# Nanobody design against the bacterial ribonuclease VapC

This largely helical site on VapC mixes leucines and tyrosines with charges of both signs. A binder has to cover the greasy side chains without stranding nearby charged groups away from water or a partner.

Target sequence: MIAIDTNVLLRYLLRDDEGQAERARRVIEGGERVLITDVVLAETVWTLAGRRYRATRADLIDLIHNLLQDANLRFEDDEVVWSALQAYRRTEADFADALIACKAEKLAAAGDELSTVYTFDDVALQLPGTAKP

Starting nanobody: QVQLQESGGGLVQAGGSLRLSCAAAGRSSSFFGRGWFRQAPGKEREFVGTMNWLVDKTYYADSVKGRFIISRDNAKNTVYLQMNSLKPEDTAVYYCAAGRFASPKTGDFDYWGQGTQVTVSS

Co-folded model of the target and the binder:
Amino acid sequence: MIAIDTNVLLRYLLRDDEGQAERARRVIEGGERVLITDVVLAETVWTLAGRRYRATRADLIDLIHNLLQDANLRFEDDEVVWSALQAYRRTEADFADALIACKAEKLAAAGDELSTVYTFDDVALQLPGTAKP
Amino acid sequence: QVQLQESGGGLVQAGGSLRLSCAAAGRSSSFFGRGWFRQAPGKEREFVGTMNWLVDKTYYADSVKGRFIISRDNAKNTVYLQMNSLKPEDTAVYYCAAGRFASPKTGDFDYWGQGTQVTVSS
């Protein structure tokens, strides 16, 4: 199993530098299982949503869903990413905030009770289990 | 599955303009690449241009750069090819294609339309 960083994933998705896009394609489609960590996924979504690329929320939902269904891709916890995608669909929160909330809930479940995820972000308060300090 | 339908082909004089449309039935999370290709009689299918639907970015073959413009309408799930300053050499059957990501290669597209004829008279 190999892992990729945000830039490798972006070149693969965007195909905006022919040389780097082809090298990224060879790595990602080269037959090894490919790990996408939570940091890489969150940064990829943030970067695509930003002023340079301006991907729409609907397209980003479709992208994340497509990546989750790719048998060659691995995530830290597929269940956390699927839950974050559902929260992203249902609210106006950023994907990173949805991932924070879902990951916190999952990590606390096995012996700890998570009562609250604190945020100053008014939009993130739409996520289940969040509050202002 | 995705079904693609081209329209807008026809006969036009050299120097004229024509707009092709490619409507997709059903929006799928499976494809973010749209392409335009063309095939003249007796020739191989040739890349014209491609769009990355994810970020609204386009790439063109050198032979059409500056003359052809790809655009999209999200509400209609449609990609357009605006062809300006048309030349007799642009005469071909034009195909739209859809694949996971944008590409200049035919092999990277899974779904193809039936094609629309464009004829440019001198």

All structures and binding effects here come from computation, with no measurement behind them. Residues are numbered sequentially along each chain, without an antibody scheme. Each round applies two swaps to the baseline, the best design so far.

## Round 1: R to P at position 100, K to R at position 105

These CDR3 swaps reduce predicted binding, and the baseline stays. Binder R100 hydrogen-bonds to target N66 and pairs with D70, while binder K105 pairs with target E22 near the like-charged R25. Proline cannot form a salt bridge, but the variant has no reliable pose to show what goes wrong.

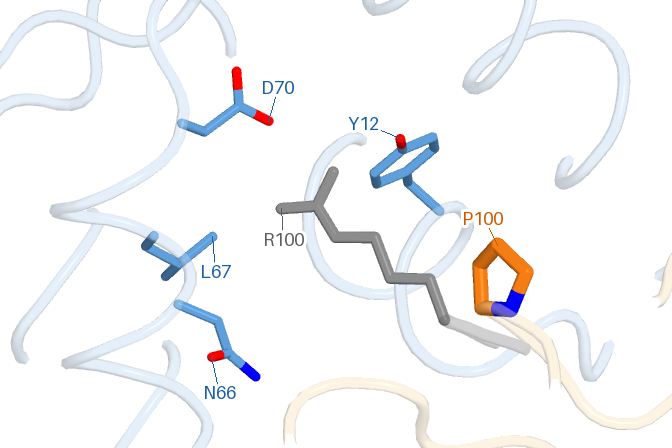
R to P at position 100 near target Y12, N66, L67 and D70, with the old side chain gray, the new one orange and target residues blue. Throughout, dashed lines are the polar contacts of just the one model drawn; the text goes by what most predictions agree on, which may be fewer bonds.

## Round 2: S to D at position 29, V to L at position 55

This pair, in CDR1 and CDR2, is predicted to be very damaging and is dropped. In the baseline, binder S29 rests against target D62, and binder V55 against target L14 and Y53. The swaps add a charge beside an acid and reshape a hydrophobic contact, and the variant cannot be placed with confidence.

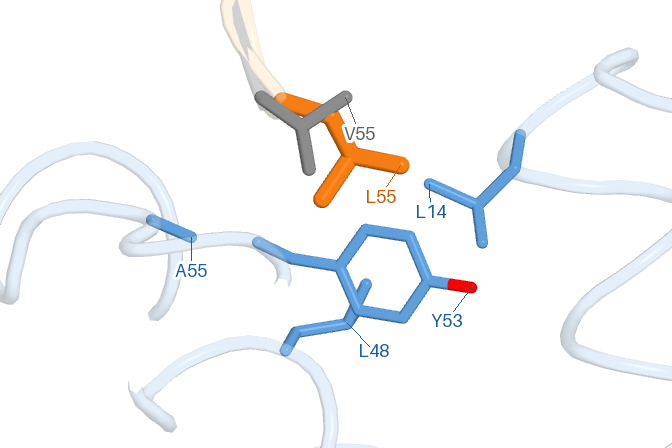
V to L at position 55, laid onto the baseline pose, near target L14, L48, Y53 and A55.

## Round 3: L to I at position 54, Y to W at position 59

Predicted binding is reduced by these CDR2 swaps, so neither is kept. Binder L54 lies against target D59 and L63. Binder Y59 touches target D16 and hydrogen-bonds to the R15 backbone. Shifted branching or the lost hydroxyl could matter, though the new pose is too uncertain to tell.

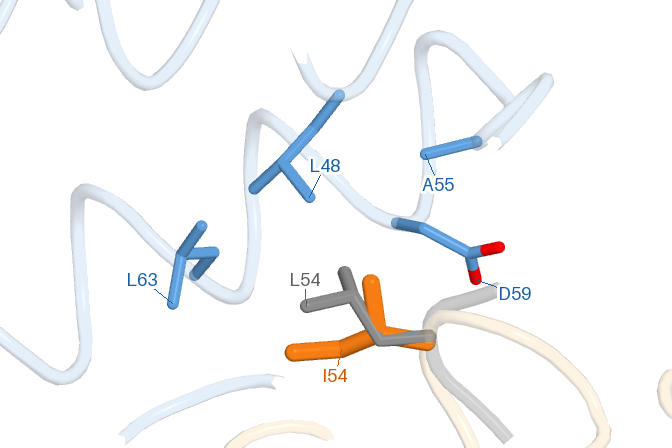
L to I at position 54 near target L48, A55, D59 and L63.

## Round 4: S to D at position 29, V to I at position 55

Predicted binding is improved, and this variant becomes the baseline. Binder I55 keeps the contacts with target L14 and Y53. Binder D29 still touches target D62, now with a like charge, which does not explain a gain.

Only position 55 differs from round 2, so isoleucine is clearly favored over leucine there. It may suit this hydrophobic spot because it adds a carbon while keeping valine's branch next to the backbone.

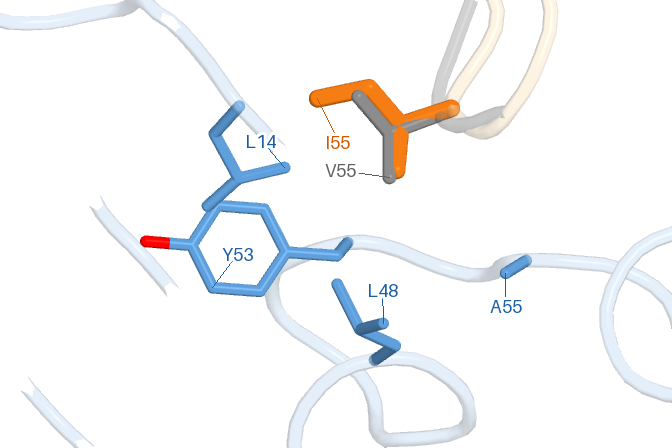
V to I at position 55 near target L14, L48, Y53 and A55.

## Round 5: D to S at position 29, S to G at position 30

These CDR1 swaps sharply reduce predicted binding and are discarded. Restoring binder S29 removes the like charge beside target D62, yet no dependable pose emerges. Binder S30 hydrogen-bonds to target N66 through its backbone, and glycine may loosen the loop that presents this bond.

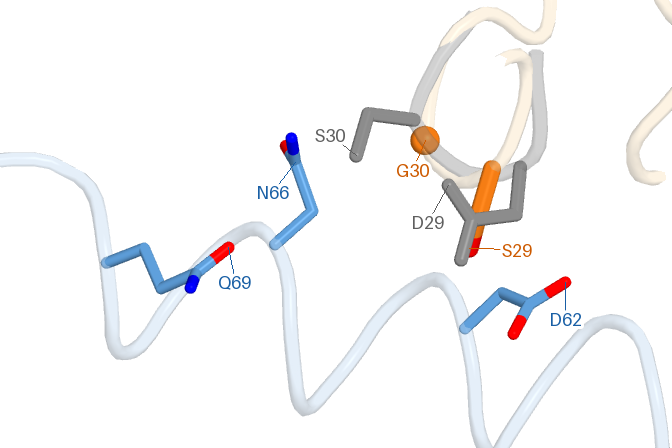
D to S at position 29 and S to G at position 30 near target D62, N66 and Q69.

## Round 6: S to G at position 30, F to Y at position 101

The combination is predicted to be damaging, and the baseline holds. Binder F101, in CDR3, sits against target Y12, L13 and R15. A hydroxyl may be awkward in that partly greasy setting, but the pose is unresolved and the glycine could equally be responsible.

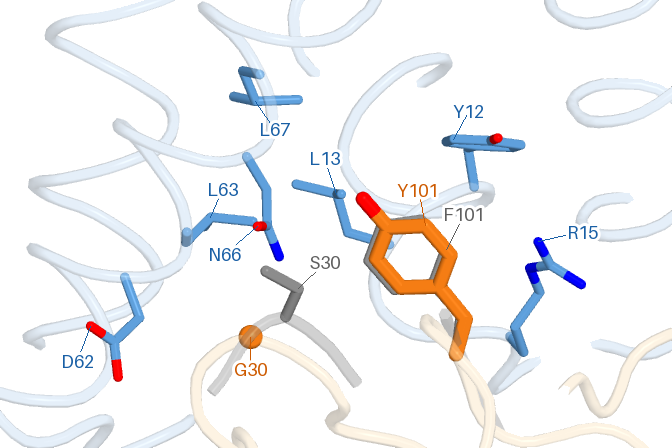
F to Y at position 101 and S to G at position 30 near target Y12, L13, R15, D62 and N66.

## Round 7: S to G at position 30, R to K at position 100

Predicted binding is reduced, and both swaps are set aside. Lysine keeps the charge that binder R100 offers target D70, with fewer hydrogen-bond donors. Its placement is uncertain. Glycine at binder position 30 recurs in three weaker variants, which casts suspicion on it without isolating it.

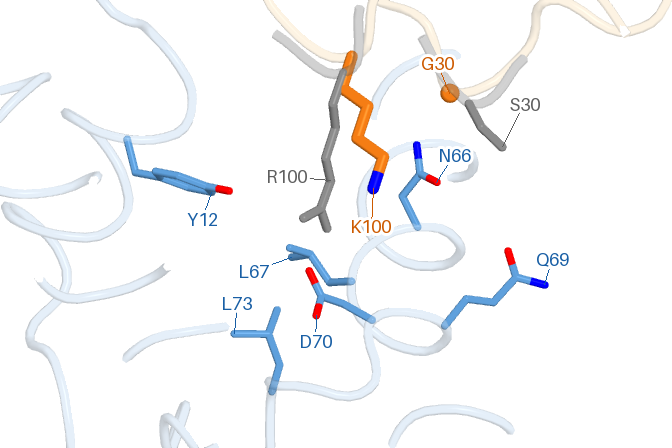
R to K at position 100 and S to G at position 30 near target N66, Q69 and D70.

## Round 8: L to I at position 54, R to Y at position 100

Predicted binding is greatly reduced, leaving the baseline in place. Binder L54 touches target L48, D59 and L63, and isoleucine may fit them less well. Tyrosine at binder position 100 gives up the charge facing target D70. No trustworthy pose is available to separate these explanations.

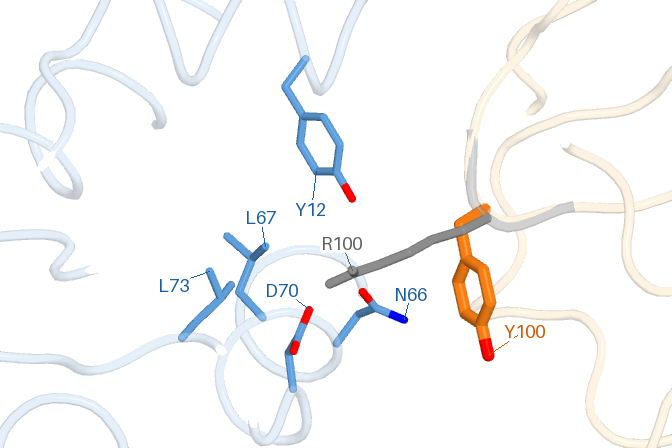
R to Y at position 100, laid onto the baseline pose, near target Y12, N66, L67 and D70.

## Round 9: F to L at position 32, F to Y at position 101

This CDR1 and CDR3 pair is predicted to be damaging and is not kept. Binder F32 spans target D62, L63 and N66, whereas L32 reaches only L63. Binder Y101 keeps target Y12 and L13, trades R15 for L67 and hydrogen-bonds to D70. Meanwhile, binder R100 loses its hydrogen bond to target N66 and its packing against D70, so the new bond may come at a neighbor's expense.

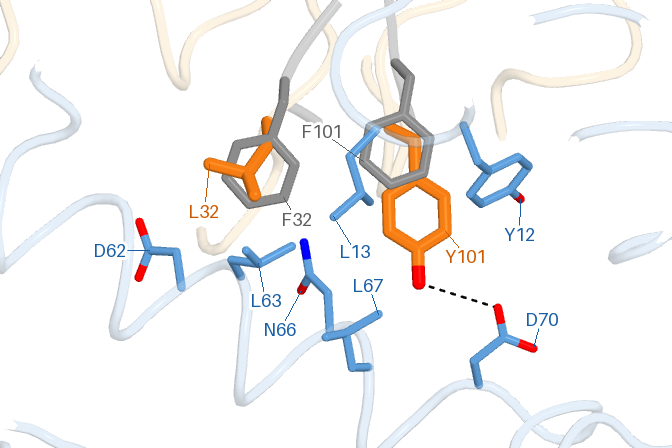
F to Y at position 101 and F to L at position 32 near target Y12, L13, L63, L67 and D70.

## Round 10: D to E at position 29, D to N at position 108

A large reduction in predicted binding rules this pair out. The first swap lengthens the binder's acid beside target D62. The second, in CDR3, removes the charge behind binder D108's salt bridge to target R25. Either could be costly, and the variant has no well-defined pose.

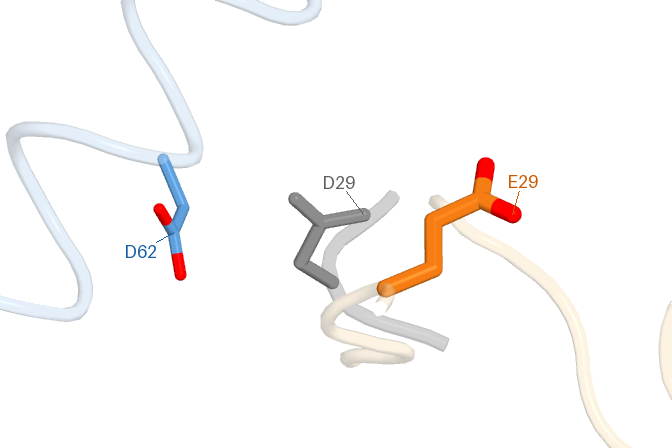
D to E at position 29, laid onto the baseline pose, near target D62.

## Round 11: A to Q at position 102, D to Q at position 108

These CDR3 swaps are predicted to be highly damaging and are dropped. Binder A102 only grazes target R15, and glutamine adds bulk there without a complementary charge. Binder Q108 cannot form a salt bridge with target R25. Both explanations are tentative because the pose is unreliable.

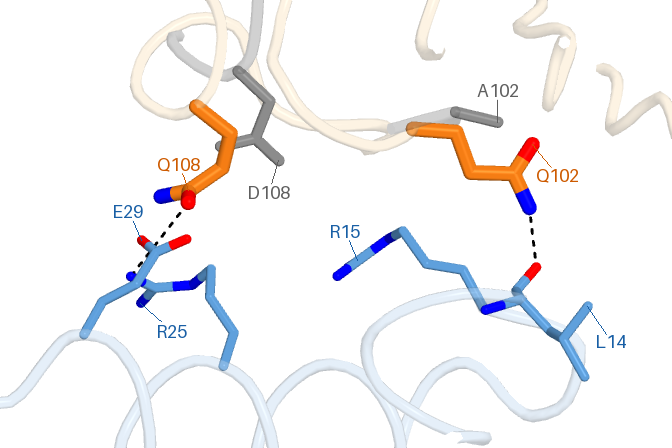
A to Q at position 102 and D to Q at position 108 near target L14, R15, R25 and E29.

## Round 12: N to V at position 52, I to V at position 55

With these CDR2 swaps, predicted binding is reduced and the baseline stands. Binder N52 hydrogen-bonds to the backbone of target L13 and L14, while V52 merely rests against L14. Binder V55 keeps the same partners as isoleucine, and binder Y59 loses contact with target D16. The missing backbone bonds are a plausible cause, though the smaller V55 may contribute.

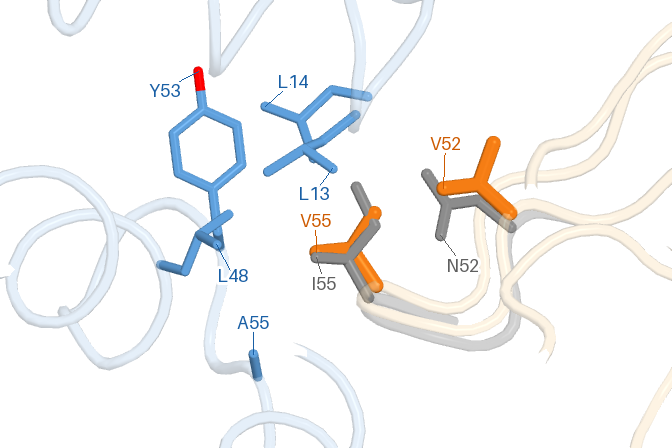
I to V at position 55 and N to V at position 52 near target L13, L14, L48 and Y53.

## Round 13: F to L at position 32, A to D at position 102

Predicted binding is greatly improved, making this the new baseline. Where alanine scarcely reached target R15, binder D102 lies against it and forms a salt bridge. Binder L32 keeps target D62 and L63 but gives up N66.

Elsewhere, binder S30 gains a hydrogen bond to target D62, and binder T50 gains one to target R15. Binder R100 now bonds to target N66 through its backbone, binder D29 no longer crowds target D62, and binder Y59 leaves target D16. Since L32 also appears in the weaker round 9 variant, the new charge pair is the likelier driver, although it is never tested alone.

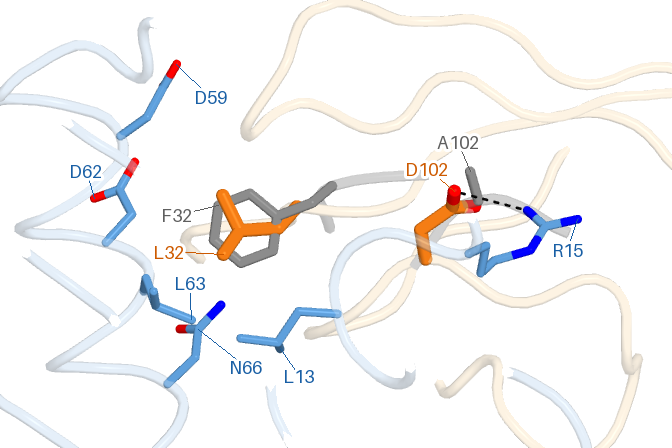
F to L at position 32 and A to D at position 102 near target R15, D62, L63 and N66.

## Round 14: L to R at position 32, D to S at position 108

Predicted binding is strongly reduced, and neither swap carries forward. Arginine might pair with target D62, but it replaces binder L32's hydrophobic contact with target L63. Serine removes binder D108's salt bridge to target R25 along with its repulsion from target E29. The variant's position on the target is unclear, so the cause stays open.

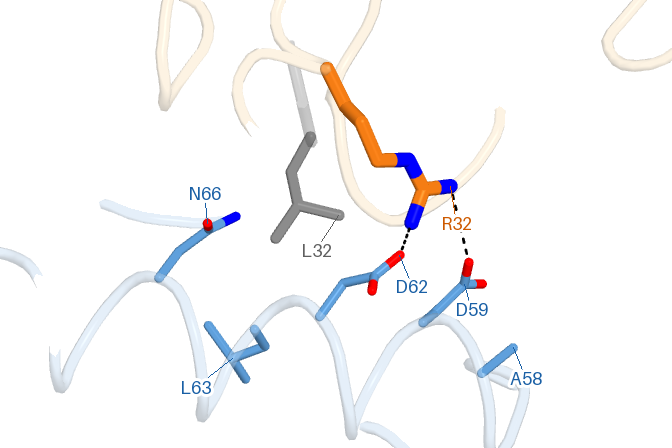
L to R at position 32 near target D59, D62, L63 and N66.

## Round 15: W to Y at position 53, Y to H at position 59

These CDR2 swaps are predicted to be damaging, so the baseline remains. Either ring at binder position 53 just brushes target D59. Binder Y59 hydrogen-bonds to the target L14 backbone and lies against R15, whereas H59 only bonds to the R15 backbone. Binder L32 gains contact with target D59, and binder P104 loses target R25. Thinner coverage of the two arginines may explain the result.

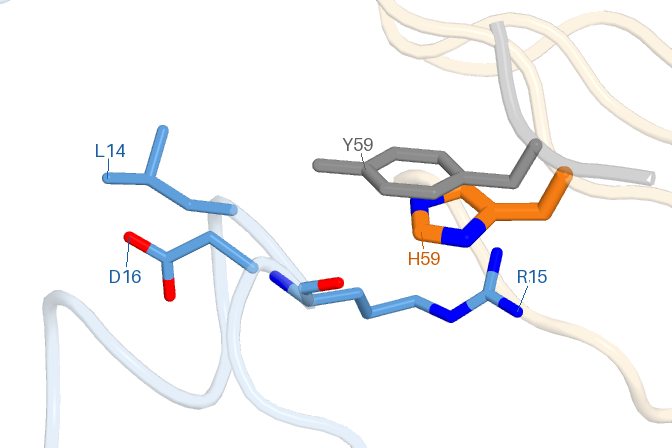
Y to H at position 59 near target L14, R15 and D16.

## Round 16: R to K at position 100, T to P at position 106

This CDR3 pair is predicted to be advantageous and is kept. Binder K100 retains arginine's packing and backbone hydrogen bond with target N66 and adds contact with Q69. Neither residue at binder position 106 steadily touches the target, though proline may stiffen the loop. K100 also appears in the weaker round 7 variant, so its effect may depend on context, and neither swap can take sole credit.

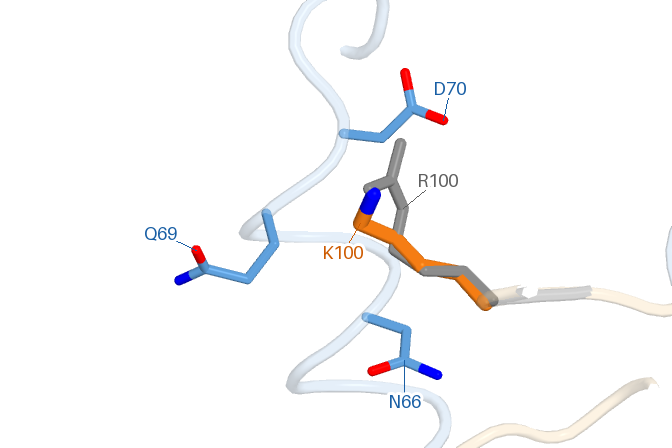
R to K at position 100 near target N66, Q69 and D70.

## The final design

The round 16 design is the best overall, with a confidently modelled interface and much improved predicted binding over the start. It carries the new residues D29, L32, I55, K100, D102 and P106.

Final nanobody: QVQLQESGGGLVQAGGSLRLSCAAAGRSDSFLGRGWFRQAPGKEREFVGTMNWLIDKTYYADSVKGRFIISRDNAKNTVYLQMNSLKPEDTAVYYCAAGKFDSPKPGDFDYWGQGTQVTVSS

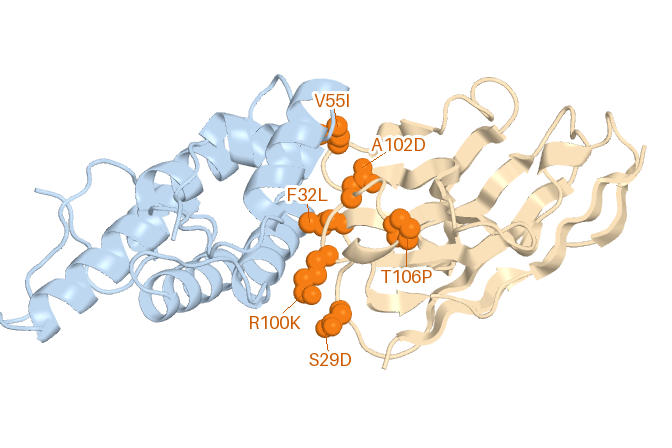
The final complex, with the target pale blue, the binder pale orange and side chains that differ from the start as orange spheres.

## What this target wants from a binder

The predictions favor well-fitted hydrophobic side chains over the target's leucines and tyrosines. Binder L32 and L54 cover target L63, binder I55 meets target L14 and Y53, and binder F101 spans target Y12, L13, L63 and L67.

Around this core, they favor specific polar partners. Target R15 takes an acid at binder position 102, a hydrogen bond from T50 and the ring of Y59. The backbone of target L13 and L14 is met by the amide of binder N52, and target D62 by the small polar binder S30. Binder K100 holds target N66 through its backbone, and binder K105 pairs with target E29.

The clearest thing to avoid is leucine at binder position 55. On evidence from paired swaps, the predictions also disfavor binder G30, V52, I54 and Y101, and replacing Y59 with W or H. Every variant that neutralizes binder D108 has much reduced predicted binding, even though its only notable contact in the final model is a like charge near target E29.